# Mutations in an antibody Fv against a HigA2-like protein

The target is a HigA2-like helix-turn-helix domain-containing protein: MEIISLNNLDSAGIKTKLLYIINKIVEKNAWTQAFAAEKLGIDQPKVSQIKNGKIDGFSLERLLGFLKKLDHEITITMTESQEIKSEAEKVKHEVESQ

The starting Fv, numbered sequentially along each chain, is: VH: QVQLQESGPGLVKPSETLSLTCTVSGFSGNSNIIHWVRQAPGKGLEWLGVIFSPDDAEYNTPFTSRLTISVDTSKNQFSLKLSSVTAADTAVYYCARSVGLPLEHWGQGTLVTVSS VL: EIVLTQSPDFQSVTPKEKVTITCRASQSVEKLLHWYQQKPDQSPKLLIKHATESVSGIPSRFSGSGSGTDFTLTINSLEAEDAATYYCQQSENLPYTFGQGTKLEIK

In silico complex, binder last:
């Protein structure tokens, strides 16, 4: 299970972390560039861009889509700022998000 | 071609903070994942930590309380601060870049001696 | 943390001979195992990535094999310039870890 905190990350930071995880998955499976391209639904030049950390070529939505094609479940959790420290405040926030 | 250069003071007194800078040039793709690795004289390589982006750094367990790795992305300038140093922190300090997973590009290293 | 154990710690070798260095991981790192060469007073240099993949600019006499927990770096026909310390490194899990190193000397 990989957990990514988005706190204080801008778009480039989020994409960098997602590309790192995607690259790790591809390399763990020892896929050829051709098979990785098929698995991700992209052409081989785009796989090369992922391997080289080229974040400008990929939207956040597209990177999340790649993780789903790699059979990873994505869960997004939101909590209120730590400045509000009561358990009741946290429980209220979670109920509203359901 | 990617190039990395470490810089900082070569001598630090015990209990003080070791502070180093790594400047990265020759990159493409706007993503620099920078690792810090050190090597005590006559010893092996020890991984200290990595920074993926501002506020997204990971540290080796023994260093979590003393080590801060940061970046100024506008300058591609990475910083390492190690507080409360002792003679055991005397080492050559390297910065290294990964894009995939291996550490493909290394700086020349800088020796930091901790001595009274 | 994943511990990498290299063998041997030290080896004195004759030029032109085949040299084998092993690295054993305390748990599977799949193919996420890399090899570095470090000559005296120099930075480490990547030799082999992902257990078996060659790196541009590295002589073809260097090759890697293995997956999971057992890995081998092979130098076919050793040259005098290959006298160095060799390290394996895993990138399966943070923290990244290195083997303790293998020093090769020329007889």
């Amino acid at each position: 299970m990989e957990i990514i905190s988005l706190n204080n990350l801008d778009s480039a930071g989020i994409k960098t972390k997602l590309l790192y995880i995607i690259n790790k998955i591809v390399e763990k499976n020892a896929w050829t560039q051709a098979f990785a391209a098929e698995k991700l639904g992209i052409d081989q030049p785009k796989v090369s861009q992922i391997k080289n950390g080229k974040i400008d070529g990929f939207s956040l939505e597209r990177l999340l889509g790649f993780l789903k094609k790699l059979d990873h479940e994505i869960t997004i959790t939101m909590t209120e700022s730590q400045e509000i420290k009561s358990e009741a405040e946290k429980v209220k926030h979670e109920v509203e998000s359901q | 071609q990617v190039q990395l250069q470490e810089s900082g003071p070569g001598l630090v007194k015990p209990s003080e903070t070791l502070s180093l800078t790594c400047t990265v040039s020759g990159f493409s793709g706007n993503s620099n994942i920078i690792h810090w690795v050190r090597q005590a004289p006559g010893k092996g390589l020890e991984w200290l930590g990595v920074i993926f982006s501002p506020d997204d750094a990971e540290y080796n367990t023994p260093f979590t309380s003393r080590l801060t790795i940061s970046v100024d992305t506008s300058k591609n300038q990475f910083s390492l601060k190690l507080s409360s140093v002792t003679a055991a922190d005397t080492a050559v300090y390297y910065c290294a870049r990964s894009v995939g997973l291996p550490l493909e590009h290394w700086g020349q290293g800088t020796l930091v001696t901790v001595s009274s | 943390e994943i511990v990498l154990t290299q063998s041997p710690d030290f080896q004195s070798v004759t030029p032109k001979e085949k040299v084998t260095i092993t690295c054993r991981a305390s748990q599977s790192v799949e193919k996420l195992l890399h090899w570095y060469q470090q000559k005296p007073d120099q930075s480490p240099k990547l030799l082999i990535k992902h257990a078996t993949e060659s790196v541009s600019g590295i002589p073809s006499r260097f090759s890697g094999s293995g997956s999971g927990t057992d890995f081998t770096l092979t130098i076919n026909s050793l040259e005098a310039e290959d006298a160095a310390t060799y390290y394996c490194q895993q990138s399966e899990n943070l923290p990244y870890t290195f083997g303790q190193g293998t020093k090769l000397e020329i007889k």

Every structure and effect on binding described here comes from computation, not experiment.

## CDR-H2 and CDR-L3

The first variant carries heavy D55N in CDR-H2, where Asp55 only grazes target Asn8 and Leu9. Judged against the starting design, the mutation confers improved predicted binding and gives the new running best. Heavy Asn55 packs against target Asn8, perhaps because a neutral amide is easier to bury against this loop than a carboxylate.

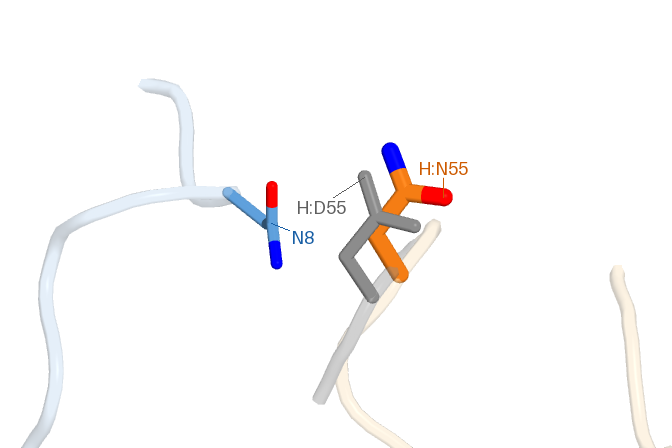
Heavy D55N beside target Asn8, with the old side chain in gray, the new one in orange and the target in blue. Each close-up shows one of several predicted models, with close polar atoms joined by dashes; only those that persist from model to model count as bonds in the text.

The next variant combines heavy D56V with light E92W and L94F. Heavy Asp56 touches target Leu9 and pairs with Lys17, light Glu92 pairs with target Lys28 and makes a backbone hydrogen bond to Lys24, and light Leu94 brushes target Tyr20. Compared with the running best, its predicted binding is far worse, and it is dropped. No reliable complex emerges, but replacing two lysine-paired acids with hydrophobic residues is a plausible cause.

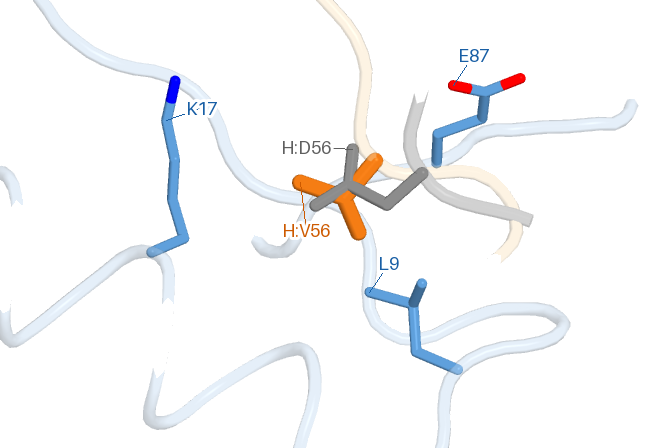
Heavy D56V, shown with target Leu9, Lys17 and Glu87.

## CDR-H1, CDR-L1 and CDR-H3

Heavy S31P and light K31F alter the first CDR of each chain. Heavy Ser31 rests on target Thr16 and hydrogen-bonds to the Gly53 backbone, while light Lys31 scarcely reaches target Ala30. The variant gains substantially in predicted affinity and becomes the running best. Heavy Pro31 meets target Ile55, light Phe31 lies against target Lys28 and Ala30, and heavy Asn30 adds a hydrogen bond to the target Asn52 backbone. Replacing a positive charge near target Lys28 with a ring may help, though neither mutation is tested alone.

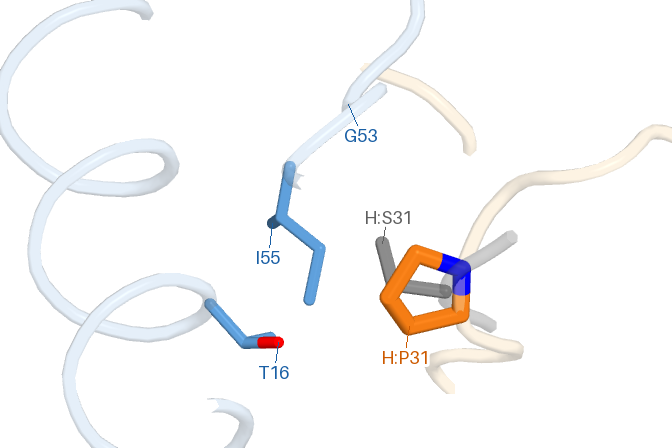
Heavy S31P, shown with target Thr16, Gly53 and Ile55.

Heavy V99W enlarges a CDR-H3 residue that sits against target Asn52. Relative to the running best, it confers diminished predicted binding, so valine stays. The tryptophan reaches target Leu19, Tyr20, Asn52 and Gly53 and hydrogen-bonds to the backbone of Ile50 and Lys51. These added contacts do not explain the decline.

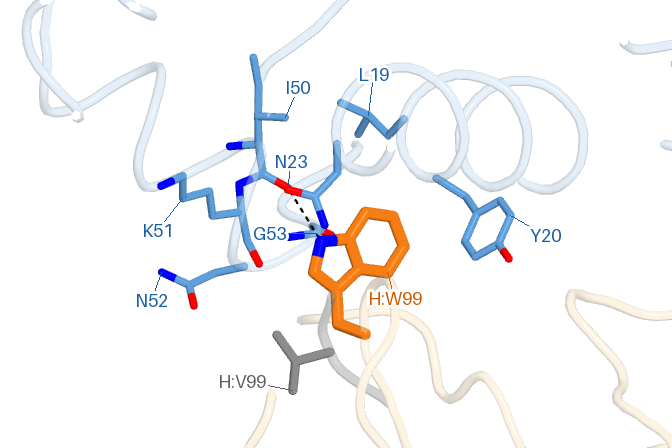
Heavy V99W among target Leu19, Tyr20, Asn23 and Ile50 through Gly53.

Heavy P31A and L101M are made together with light E30D. Beforehand, heavy Pro31 contacts target Ile55, heavy Leu101 lies along target Tyr20, Lys24 and Glu27, and light Glu30 touches target Lys28. Set against the running best, the variant is predicted to bind better, and all three mutations are carried forward.

Heavy Ala31 touches target Thr16 and shares a backbone hydrogen bond with Gly53. Heavy Met101 keeps the leucine's contacts, adding target Asn23 and a backbone hydrogen bond to Glu27, while light Asp30 forms a salt bridge with target Lys28. The flexible methionine and shorter acid may both fit this helix better, but the three contributions cannot be separated.

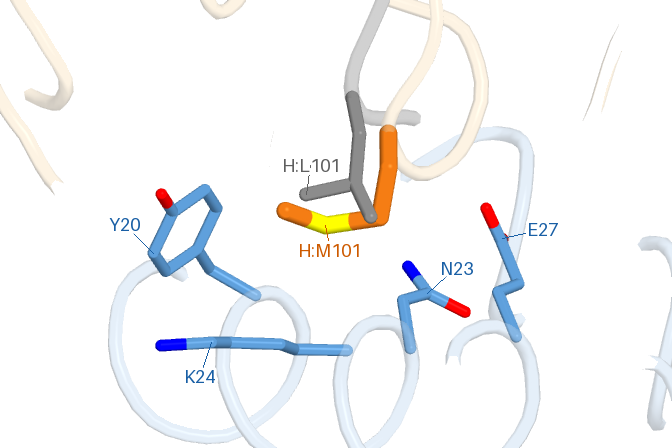
Heavy L101M, shown with target Tyr20, Asn23, Lys24 and Glu27.

## CDR-H3 and the surrounding loops

Heavy F52H is paired with heavy G100L. Phe52 in CDR-H2 packs against target Lys17 and Tyr20, and heavy Gly100 shares a backbone hydrogen bond with target Lys51. The variant loses a great deal of predicted affinity and is set aside. Its binding geometry is uncertain; histidine may be too polar for its site, or leucine may crowd the close approach of the backbones.

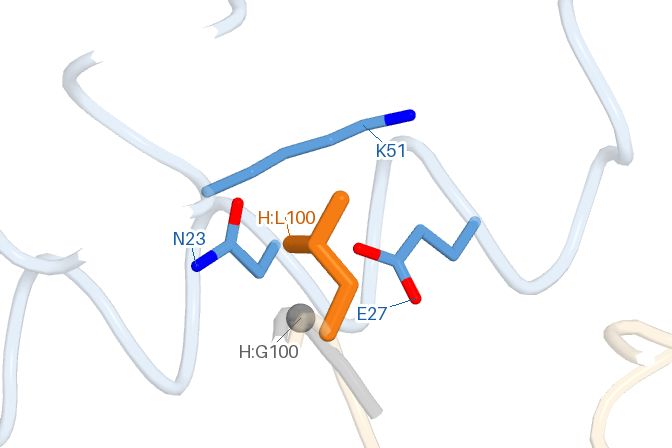
Heavy G100L laid onto the earlier design's pose, with target Asn23, Glu27 and Lys51.

Heavy V99W is now tested in the background containing heavy Met101, where Val99 still contacts target Asn52. Judged against the running best, it confers weaker predicted binding and is not kept. The indole touches target Thr16, Leu19, Asn52 and Gly53, but light Phe31 loses its contacts with target Lys28 and Asn29. This suggests that the extra bulk shifts the Fv at the light chain's expense.

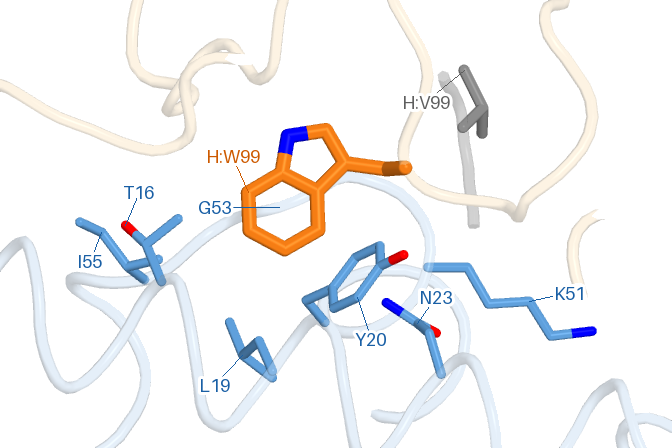
Heavy V99W, with target residues including Thr16, Leu19, Tyr20 and Gly53.

Heavy M101L and light D30R change the methionine spanning target Tyr20 to Glu27 and the aspartate paired with target Lys28. The variant's computed binding is far worse than that of the running best, which stands. Heavy Leu101 gives up target Asn23, light Arg30 puts a positive charge beside target Lys28, and light Phe31 loses its hold on target Lys28 and Asn29. Repulsion is the likelier cause, since earlier running bests accommodate the leucine, but neither mutation is isolated.

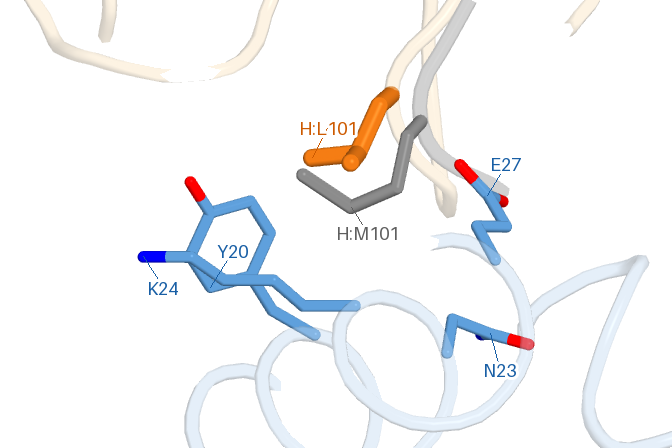
Heavy M101L, shown with target Tyr20, Asn23, Lys24 and Glu27.

Heavy A31D and R97Y replace the alanine next to target Thr16 and Gly53 and an arginine that hydrogen-bonds to the target Asn52 backbone. The variant loses predicted affinity by a wide margin and is discarded. Heavy Asp31 hydrogen-bonds to target Thr16 but lacks the backbone link to Gly53, and heavy Tyr97 makes no lasting contact. Losing both bonds to this stretch of target backbone probably contributes.

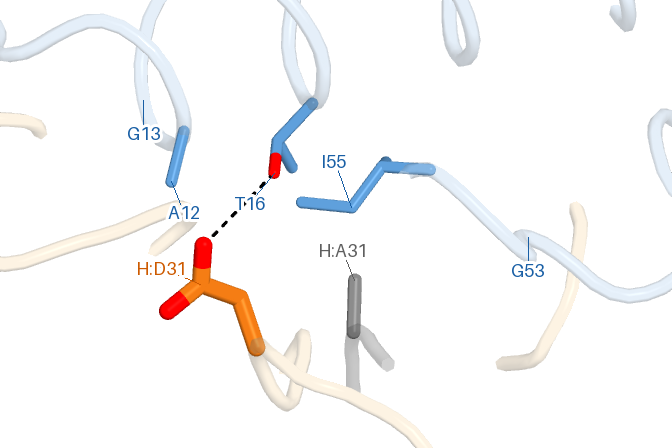
Heavy A31D among target Ala12, Gly13, Thr16, Gly53 and Ile55.

## CDR-H3 with CDR-L2

Heavy V99W is next combined with light H50N and L94S. Heavy Val99 touches target Asn52, light His50 packs against and hydrogen-bonds to target Glu27, and light Leu94 grazes target Tyr20. Against the running best, the set confers diminished predicted binding and is not adopted. The tryptophan spreads over target Leu19, Tyr20 and Lys51 through Gly53, light Asn50 preserves the histidine's contacts, and light Ser94 has no stable partner. Target Glu27, however, loses its bond to the heavy Met101 backbone and lies near the like-charged light Glu53, which may outweigh the added packing.

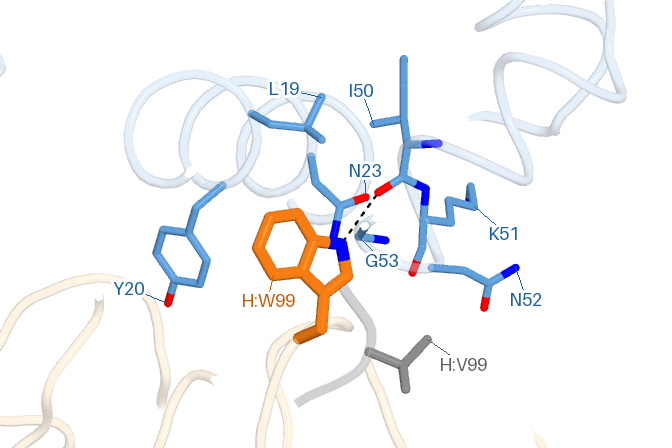
Heavy V99W, shown with target Leu19, Tyr20, Asn23 and Ile50 through Gly53.

A related variant joins heavy A57P to heavy V99W and light H50N. Heavy Ala57 has no persistent target contact, while the valine and histidine meet target Asn52 and Glu27, respectively. Its binding is predicted to be worse than that of the running best, which is retained. Heavy Pro57 stays off the target, the tryptophan again packs broadly, and light Asn50 holds target Glu27. The same lost backbone bond and like-charge approach recur at Glu27, suggesting a shared cause.

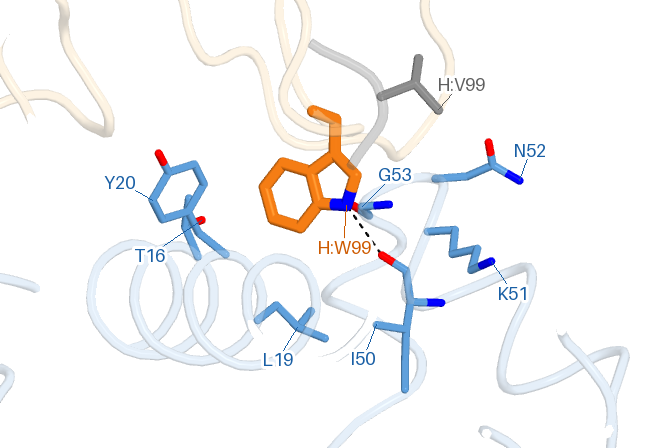
Heavy V99W, shown with target Thr16, Leu19, Tyr20 and Ile50 through Gly53.

## The target helix from Thr16 to Lys28

Heavy I33W and light L32Y put aromatic rings at two aliphatic positions. Heavy Ile33 rests on target Thr16 and Tyr20, and light Leu32 on target Lys24, Glu27 and Lys28. The variant suffers a large loss of predicted affinity and is dropped. It cannot be placed reliably on the target, possibly because one or both rings are too large to fit against the helix.

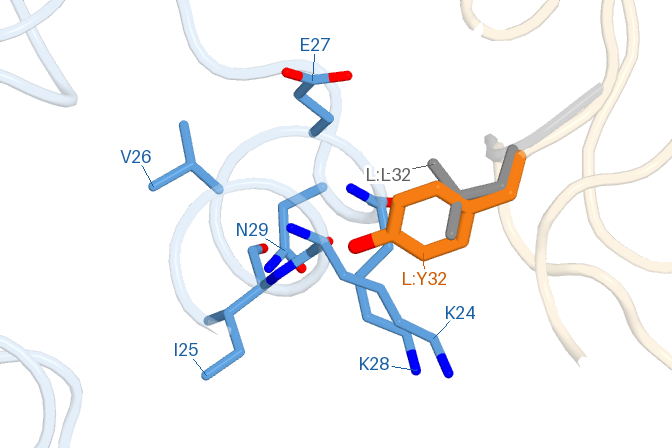
Light L32Y laid onto the earlier design's pose, with target Lys24 through Asn29.

Heavy F52Y and M101Y replace the phenylalanine on target Lys17 and Tyr20 and the methionine on target Tyr20, Asn23, Lys24 and Glu27. Judged against the running best, they confer greatly diminished predicted binding, and neither is kept. The modelled complex is too uncertain to assign contacts. A buried hydroxyl at heavy position 52 or a rigid ring at 101 could be responsible.

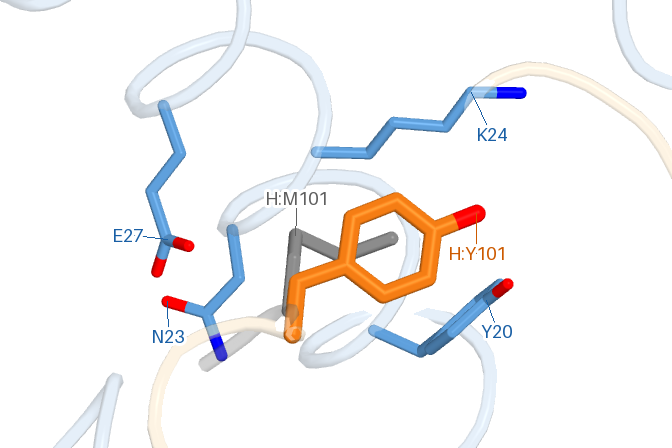
Heavy M101Y laid onto the earlier design's pose, with target Tyr20, Asn23, Lys24 and Glu27.

Heavy F52I alone exchanges the ring against target Lys17 and Tyr20 for a branched side chain. Compared with the running best, the variant's computed binding is far worse, so phenylalanine remains. Heavy Ile52 keeps only target Tyr20, while heavy Asn55, Asp56 and Met101 lose their packing against target Asn8, Leu9 and Tyr20, respectively. The flat ring appears both to span two helix residues and to seat the contacts around it.

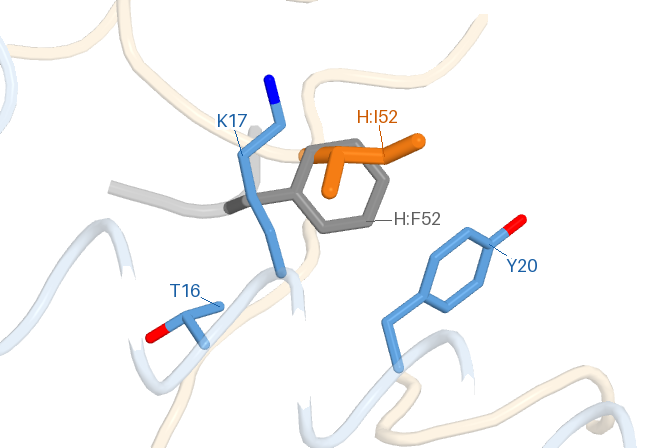
Heavy F52I, shown with target Thr16, Lys17 and Tyr20.

Light E92Y replaces the CDR-L3 glutamate that forms a salt bridge with target Lys28 and a backbone hydrogen bond to Lys24. The variant loses predicted affinity and is not carried forward. Light Tyr92 keeps the backbone bond, but neither it nor light Asp30 forms a salt bridge with target Lys28, so lost charge pairing is the likely reason.

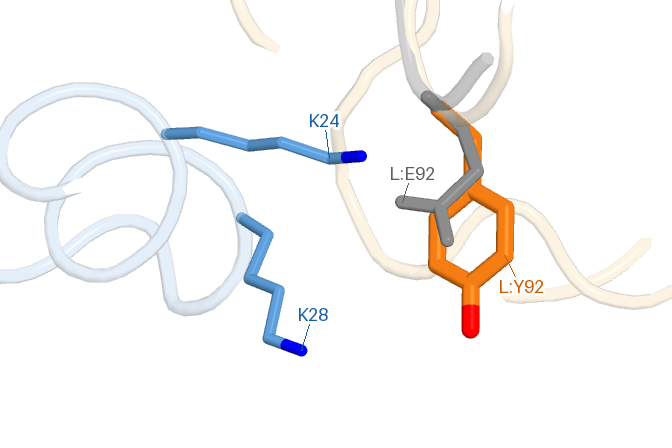
Light E92Y, shown with target Lys24 and Lys28.

## The interface as a whole

The best design overall carries heavy S31A, D55N and L101M with light E30D and K31F. Its interface is modelled with confidence, and it is predicted to bind far better than the starting Fv.

Its sequence is: VH: QVQLQESGPGLVKPSETLSLTCTVSGFSGNANIIHWVRQAPGKGLEWLGVIFSPNDAEYNTPFTSRLTISVDTSKNQFSLKLSSVTAADTAVYYCARSVGMPLEHWGQGTLVTVSS VL: EIVLTQSPDFQSVTPKEKVTITCRASQSVDFLLHWYQQKPDQSPKLLIKHATESVSGIPSRFSGSGSGTDFTLTINSLEAEDAATYYCQQSENLPYTFGQGTKLEIK

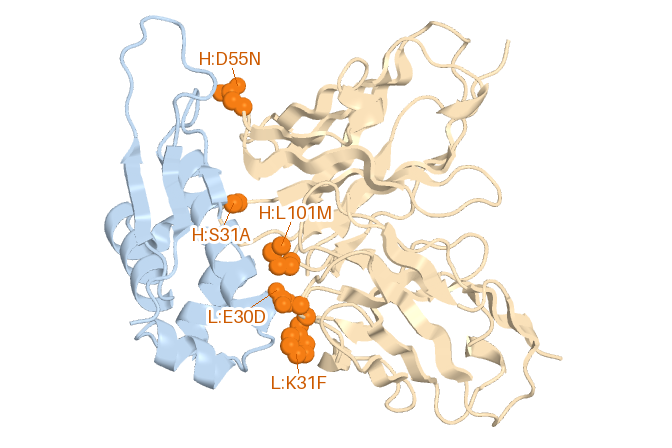
The final complex, with the target in pale blue, the binder in pale orange and side chains that differ from the start as orange spheres.

The predictions favor a binder that covers the target helix from Thr16 to Lys28 with closely fitted hydrophobic side chains: heavy Ile33, Phe52 and Met101 around target Tyr20, and light Phe31 and Leu32 near target Lys28. They also favor acids facing the lysines, with heavy Asp56 at target Lys17 and light Asp30 and Glu92 at target Lys28. Light His50 and Tyr96 supply hydrogen bonds to target Glu27 and Tyr20, and a neutral heavy Asn55 suits target Asn8. The target backbone from Lys51 to Gly53 is held by heavy Arg97 and two small residues, heavy Ala31 and Gly100.

Single mutations argue against tryptophan at heavy 99 despite its added contacts, isoleucine at heavy 52, and tyrosine in place of the acid at light 92. With less certainty, because the mutations come in groups, the predictions also disfavor positive charge near target Lys28 and bulkier residues at heavy 33, 100 and 101 or light 32.